# Reading an antibody interface with a YlxR family protein

The target is a YlxR family protein from Chloroflexota: MGGSPRPRPTRTCVACRTERDKRALVRVVRTPDGLTTLDPTGRLAGRGAYLCADGACWQAALKRRSIEHALGVSLAPELRARLSAGPEPTRTPTEGGSSGT

The starting binder is an antibody Fv: VH: QVQLVQSGAEVKKPGASVKVSCKASGYTFTDDSIHWVRQAPGQGLEWMGRIDPEDGETKYAPRLQDRVTMTRDTSTSTVYMELSSLRSEDTAVYYCARVDYADDKWYWGQGTTVTVSS VL: DVVMTQSPLSLPVTLGQPASISCKSSQSLDQYDVFGALHWFQQRPGQSPRRLIYKVSNRDSGVPDRFSGSGSGTDFTLKISRVEAEDVGVYYCMQDLLEPLTFGQGTRLEIK

The site is rich in arginine, including target Arg11, Arg27, Arg30 and Arg47. It also takes in two target loops, one at Pro32 and Asp33, the other running from Pro40 to Gly46. Numbering is sequential along each chain and follows no antibody scheme.

Every structure here is computed, and each effect on binding is estimated from those models rather than measured. Each variant is compared with its parent, the best design so far.

## The heavy chain and the target arginines

What happens when heavy-chain p.Asp32Gln + p.Glu57Thr replaces two acids with neutral side chains? Predicted affinity decreases, and the parent stays. In the parent, heavy-chain Asp32 in CDR-H1 forms a salt bridge with target Arg30, and heavy-chain Glu57 in CDR-H2 forms one with target Arg11. The variant cannot be placed reliably. Losing negative charge opposite a basic surface may contribute, but the swaps cannot be judged separately.

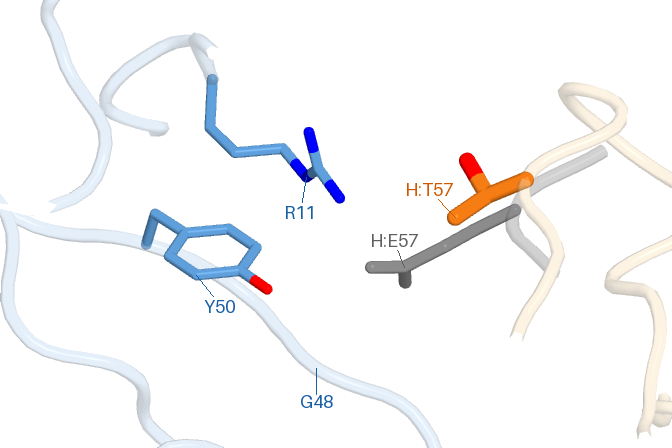
Heavy-chain p.Glu57Thr laid onto the parent's pose near target Arg11, Gly48 and Tyr50, with the old side chain gray, the new one orange and target residues blue. In every panel, a dashed line is a polar contact in that particular model; the description keeps to bonds found in a majority of the models.

## CDR-L3 and the target loops

How does an aromatic ring fare in light-chain p.Asp96Tyr? Predicted affinity increases, and this variant becomes the parent. The aspartate only grazes target Pro32 and Ala45, whereas tyrosine packs against target Pro32 and Asp33 and hydrogen-bonds to the latter. A ring with a hydroxyl plausibly suits a proline beside an acid better than another carboxylate does. The gain comes despite losses elsewhere, including the bridge from heavy-chain Asp32 to target Arg30.

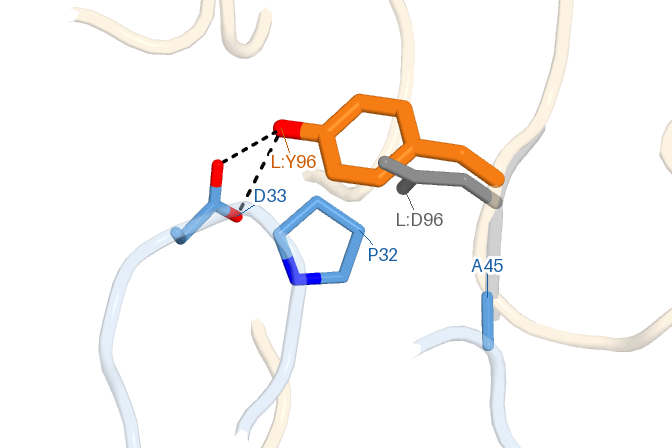
Light-chain p.Asp96Tyr with target Pro32, Asp33 and Ala45.

What does removing the neighbouring side chain, with light-chain p.Leu97Gly, do? It is predicted to destabilize the complex greatly and is dropped. The leucine rests on target Leu44 while its backbone hydrogen-bonds to that of target Ala45. With glycine, no dependable binding arrangement emerges. Glycine offers no side chain for packing, and its flexibility may also loosen the backbone pairing.

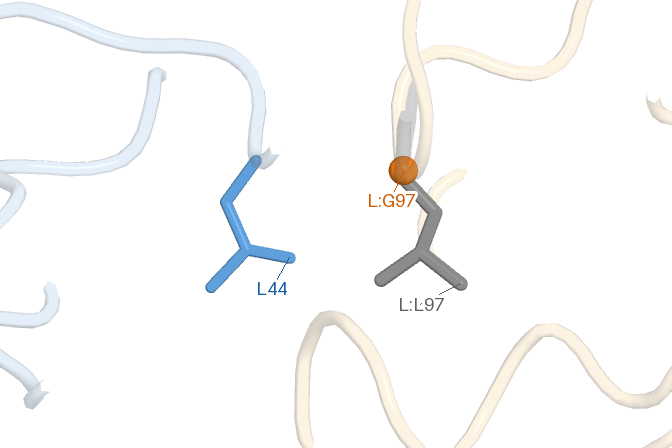
Light-chain p.Leu97Gly laid onto the parent's pose beside target Leu44.

How do the conservative swaps heavy-chain p.Asp32Glu + light-chain p.Leu97Val + p.Leu98Val compare? Predicted affinity decreases sharply, so none is kept. In the parent, the two leucines together cover target Thr41, Arg43 and Leu44, while heavy-chain Asp32 merely brushes target Arg47. The variant's placement is uncertain. Valine is shorter than leucine and branches closer to the backbone, so it may fit poorly, though the heavy-chain swap could also contribute.

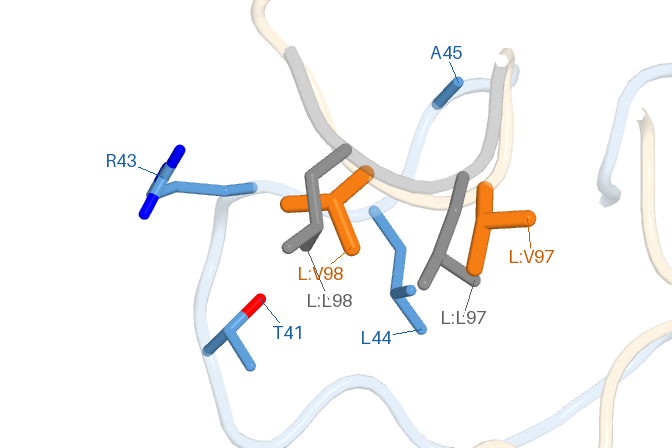
Light-chain p.Leu97Val + p.Leu98Val laid onto the parent's pose near target Thr41, Arg43, Leu44 and Ala45.

What if the loop becomes more polar, through light-chain p.Tyr96His + p.Leu97Glu? The pair is predicted to destabilize the complex severely and is discarded. It replaces both the tyrosine lying on target Pro32 and Asp33 and the leucine on target Leu44, and the resulting model is too uncertain to show new contacts. A carboxylate against a leucine is probably costly, but histidine's share is unknown.

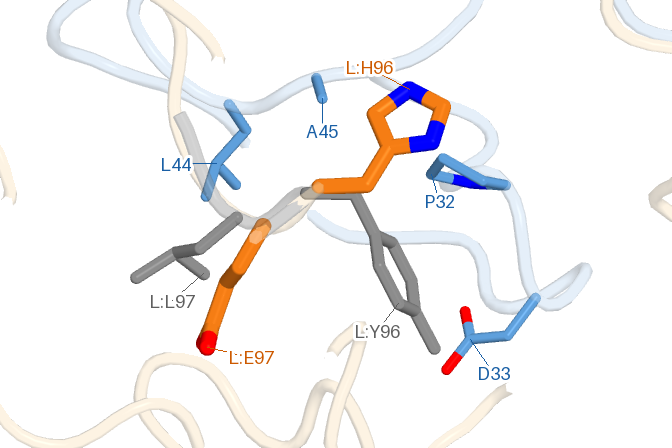
Light-chain p.Tyr96His + p.Leu97Glu with target Pro32, Asp33, Leu44 and Ala45.

## CDR-H2 and its surroundings

What does a bulky ring do in heavy-chain p.Glu57Trp? Predicted affinity decreases, and glutamate stays. The salt bridge to target Arg11 gives way to packing on target Pro9 and Arg11. Nearby, target Arg47 switches its salt bridge from heavy-chain Asp52 to Glu54. The new packing apparently fails to make up for the lost charge or the rearrangement.

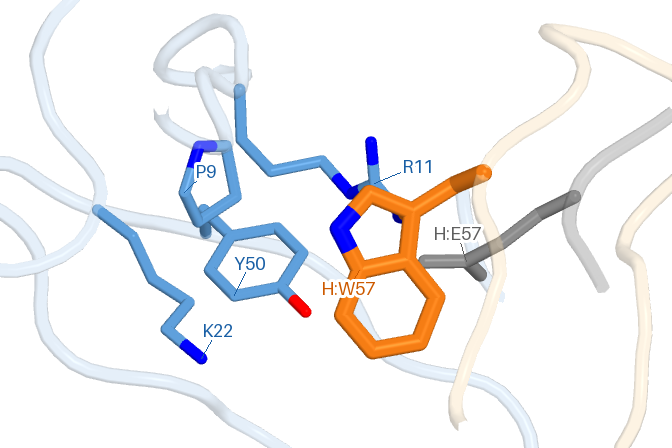
Heavy-chain p.Glu57Trp with target Pro9, Arg11, Lys22 and Tyr50.

And a shorter acid, heavy-chain p.Glu57Asp? Predicted affinity is essentially unchanged, and the parent is retained. Aspartate makes no persistent target contact here, so the bridge to target Arg11 appears dispensable. Set beside the tryptophan result, this suggests that charge or modest size matters more than that particular bridge.

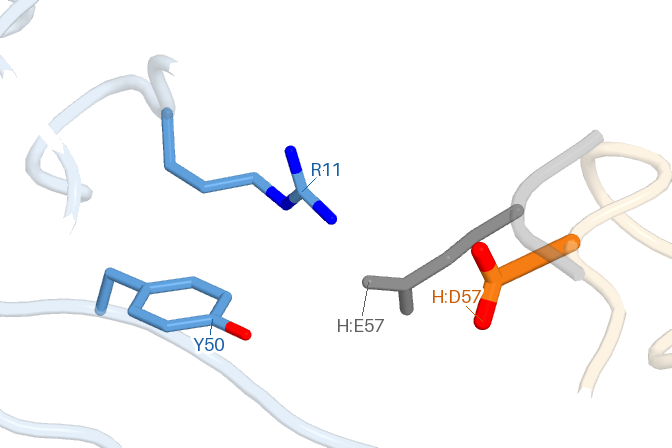
Heavy-chain p.Glu57Asp with target Arg11 and Tyr50.

What follows from heavy-chain p.Arg50Tyr + light-chain p.Leu98Ile? Together they are predicted to destabilize the complex, and neither is kept. Heavy-chain Arg50 sits near the like charge of target Arg27; tyrosine removes that pairing but scarcely reaches target Gly46. In CDR-L3, isoleucine keeps the leucine's contact with target Arg43 but loses target Thr41 and Leu44. The lost packing may outweigh any relief from repulsion.

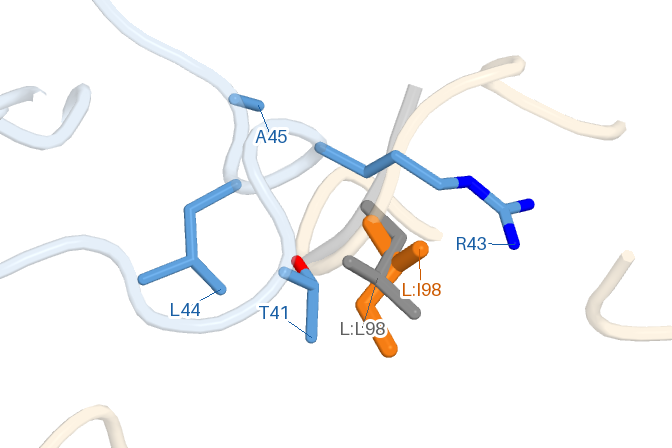
Light-chain p.Leu98Ile with target Thr41, Arg43, Leu44 and Ala45.

Where does heavy-chain p.Arg50Gly + p.Tyr101Phe lead? Predicted affinity stays about level, and the parent stands. Glycine ends the arginine's approach to target Arg27, but heavy-chain Lys59 now lies near that residue, perhaps replacing one repulsion with another. In CDR-H3, phenylalanine rests against target Arg30 as tyrosine does, so that contact seems not to need the hydroxyl.

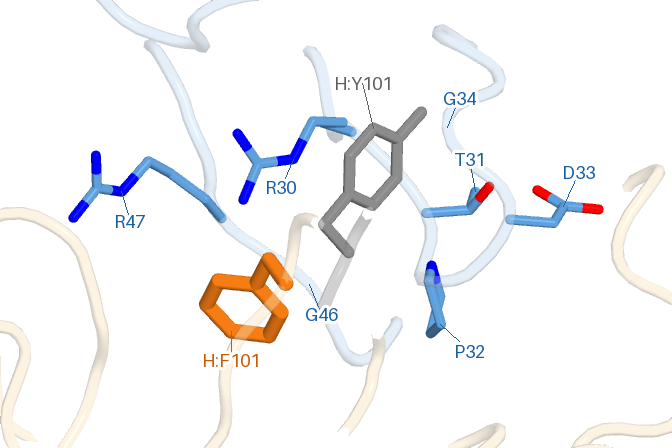
Heavy-chain p.Tyr101Phe with target Arg30 through Gly34, Gly46 and Arg47.

## CDR-L1 and the neighbouring loops

What comes of altering three acids, with heavy-chain p.Glu57Asp + p.Asp104Asn + light-chain p.Asp33Gln? The combination is predicted to stabilize the complex, and all three carry forward. In CDR-H3, heavy-chain Asp104 touches target Pro32 but lies near the like charge of target Asp33; asparagine has no lasting contact. In CDR-L1, glutamine packs against target Leu35, which the aspartate hardly reaches. This time heavy-chain Asp57 does bridge to target Arg11.

Because that swap is neutral alone, reduced repulsion and new packing are the likelier explanations, though neither is isolated. Elsewhere, light-chain Val34 gains contact with target Thr31, while light-chain Tyr96 loses its hydrogen bond.

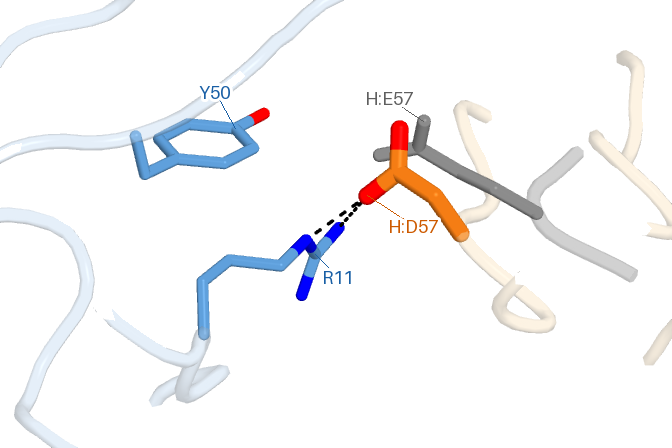
Heavy-chain p.Glu57Asp beside target Arg11 and Tyr50.

How does the interface respond to the larger side chains of heavy-chain p.Asp103Tyr + light-chain p.Gln33Tyr + p.Ala37Val? Predicted affinity decreases, leaving the parent in place. Heavy-chain position 103 in CDR-H3 has no stable target contact before or after. Light-chain Val37 reaches target Pro32, unlike alanine, but light-chain Tyr33 only skims target Leu35. Losing the glutamine's packing may matter, although the contacts do not settle the cause.

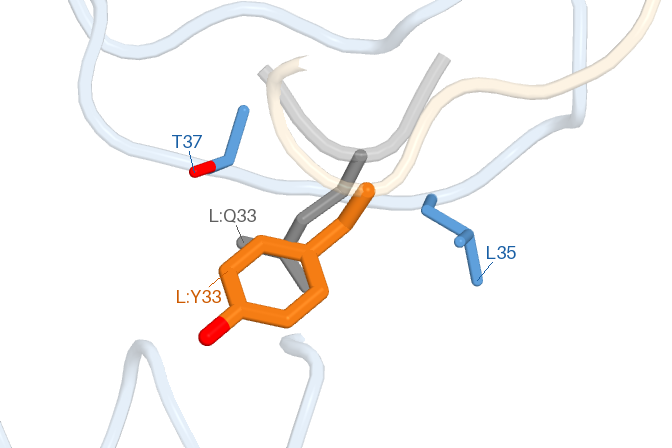
Light-chain p.Gln33Tyr with target Leu35 and Thr37.

What about heavy-chain p.Asp31Leu + light-chain p.Tyr32Asp? This pair is predicted to destabilize the complex and is set aside. In CDR-H1, the aspartate's glancing contact with target Arg47 becomes a hydrogen bond from the leucine's backbone. In CDR-L1, tyrosine lies across target Pro40, Thr41 and Leu44, and aspartate holds none of them. A small charged group is probably a poor substitute for a ring on this largely nonpolar patch.

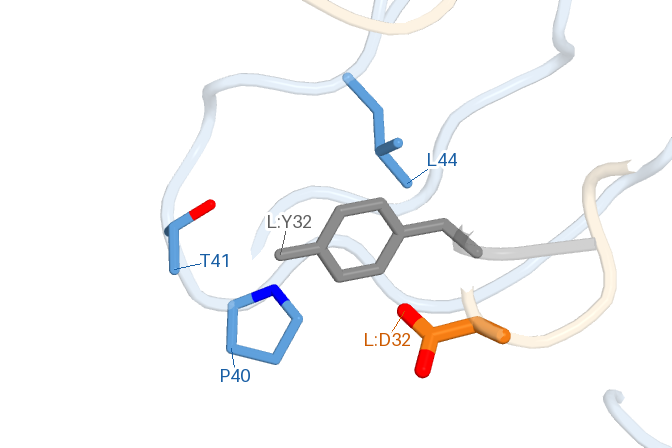
Light-chain p.Tyr32Asp with target Pro40, Thr41 and Leu44.

## The CDR3 loops of both chains

What is the effect of placing an acid beside target Arg43, with light-chain p.Leu98Asp? Predicted affinity decreases, so leucine remains. Aspartate does form a salt bridge with that arginine, but gives up the leucine's packing across target Thr41, Arg43 and Leu44. Contacts around target Thr31 and Asp33 shift too. As the isoleucine variant also suggests, broad nonpolar coverage seems to be what this position supplies.

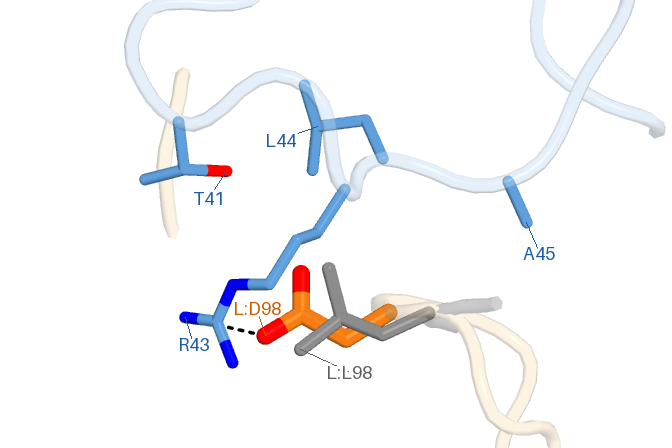
Light-chain p.Leu98Asp with target Thr41, Arg43, Leu44 and Ala45.

How do two tryptophans fare in light-chain p.Tyr96Trp + p.Glu99Trp? A large decrease in predicted affinity rules the variant out. In the parent, the tyrosine sits on target Pro32, and the glutamate uses its backbone to hydrogen-bond with target Arg43. The variant yields no trustworthy pose. Backbone bonds depend on loop shape, which either bulky ring might disturb.

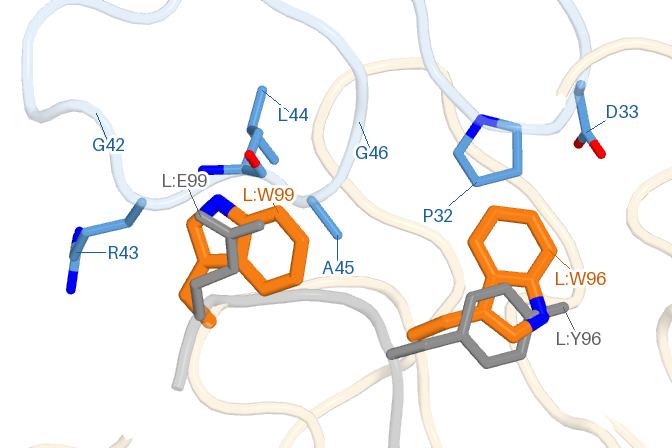
Light-chain p.Tyr96Trp + p.Glu99Trp with target Pro32, Asp33 and Gly42 through Gly46.

What if CDR-H3 gains a ring while CDR-L1 gives one up, in heavy-chain p.Val99Phe + light-chain p.Phe35Ser? Predicted affinity increases, making this the new parent. Heavy-chain Phe99 packs against target Pro32, where valine has no regular contact, and heavy-chain Tyr101 gains packing on target Arg30, Thr31 and Pro32. Light-chain Ser35 hardly meets target Asp33, losing the backbone hydrogen bond that phenylalanine makes, and light-chain Lys55 loses its salt bridge to the same acid. Enclosing the proline with rings plausibly outweighs these losses, though neither swap is tested alone.

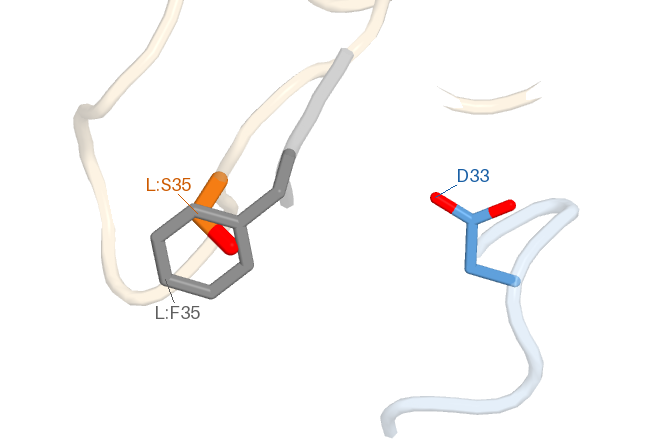
Light-chain p.Phe35Ser with target Asp33.

What results from heavy-chain p.Tyr101Asp + light-chain p.Tyr96Val + p.Leu98Phe? These swaps are predicted to destabilize the complex greatly, and the parent holds. Heavy-chain Asp101 bridges to target Arg30 and still touches target Pro32, but lacks the tyrosine's packing on target Thr31 and its hydrogen bond to the target Arg47 backbone. Light-chain Val96 gives up the packing on target Pro32 and Asp33, along with the hydrogen bond to that acid seen in this parent. Light-chain Phe98 keeps target Arg43 and Leu44 but loses Thr41. The new charge pair apparently cannot repay such widespread losses.

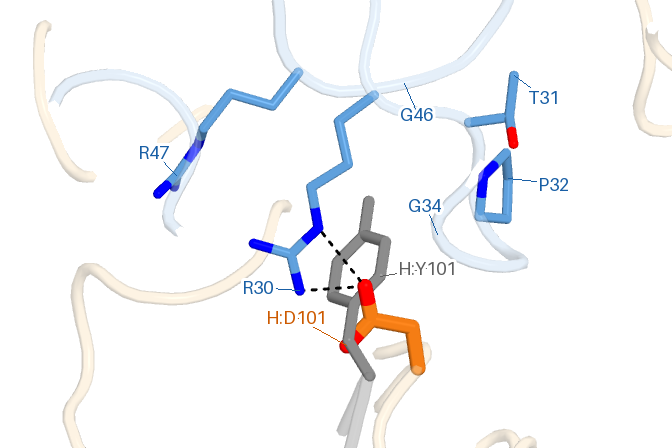
Heavy-chain p.Tyr101Asp with target Arg30, Thr31, Pro32 and Arg47.

## The whole interface

The best design overall has far higher predicted affinity than the start: VH: QVQLVQSGAEVKKPGASVKVSCKASGYTFTDDSIHWVRQAPGQGLEWMGRIDPEDGDTKYAPRLQDRVTMTRDTSTSTVYMELSSLRSEDTAVYYCARFDYADNKWYWGQGTTVTVSS VL: DVVMTQSPLSLPVTLGQPASISCKSSQSLDQYQVSGALHWFQQRPGQSPRRLIYKVSNRDSGVPDRFSGSGSGTDFTLKISRVEAEDVGVYYCMQYLLEPLTFGQGTRLEIK

It carries heavy-chain p.Glu57Asp + p.Val99Phe + p.Asp104Asn and light-chain p.Asp33Gln + p.Phe35Ser + p.Asp96Tyr.

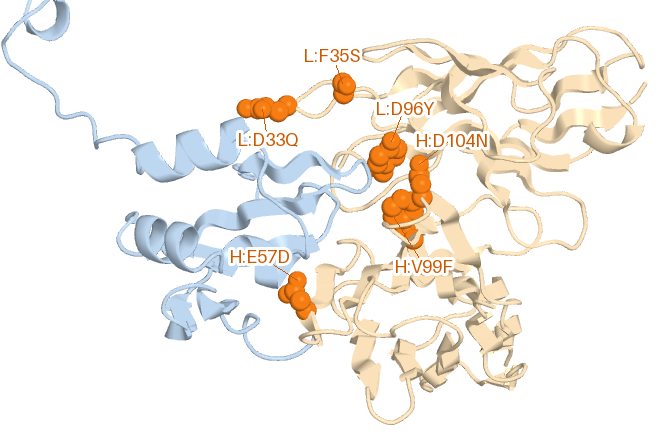
The whole final complex, with the target pale blue, the binder pale orange and side chains that differ from the start as orange spheres.

The predictions favor aromatic rings around target Pro32, supplied by heavy-chain Phe99 and Tyr101 and by light-chain Tyr96, which can also hydrogen-bond to target Asp33. Along target Pro40 to Ala45, they favor a ring at light-chain position 32 and leucines at light-chain positions 97 and 98, with the backbones of light-chain Leu97 and Glu99 paired to the target's.

The favored charge depends on location. Acids at heavy-chain positions 52 and 57 complement target Arg47 and Arg11, and either acid serves at 57. Near target Asp33 and Leu35, the models lean toward neutral amides at heavy-chain position 104 and light-chain position 33, although those are tested only in combination.

The predictions argue against shortening or reshaping the CDR-L3 leucines, crowding that loop with tryptophans, and trading well-packed side chains for acids, even when a target arginine offers a salt bridge.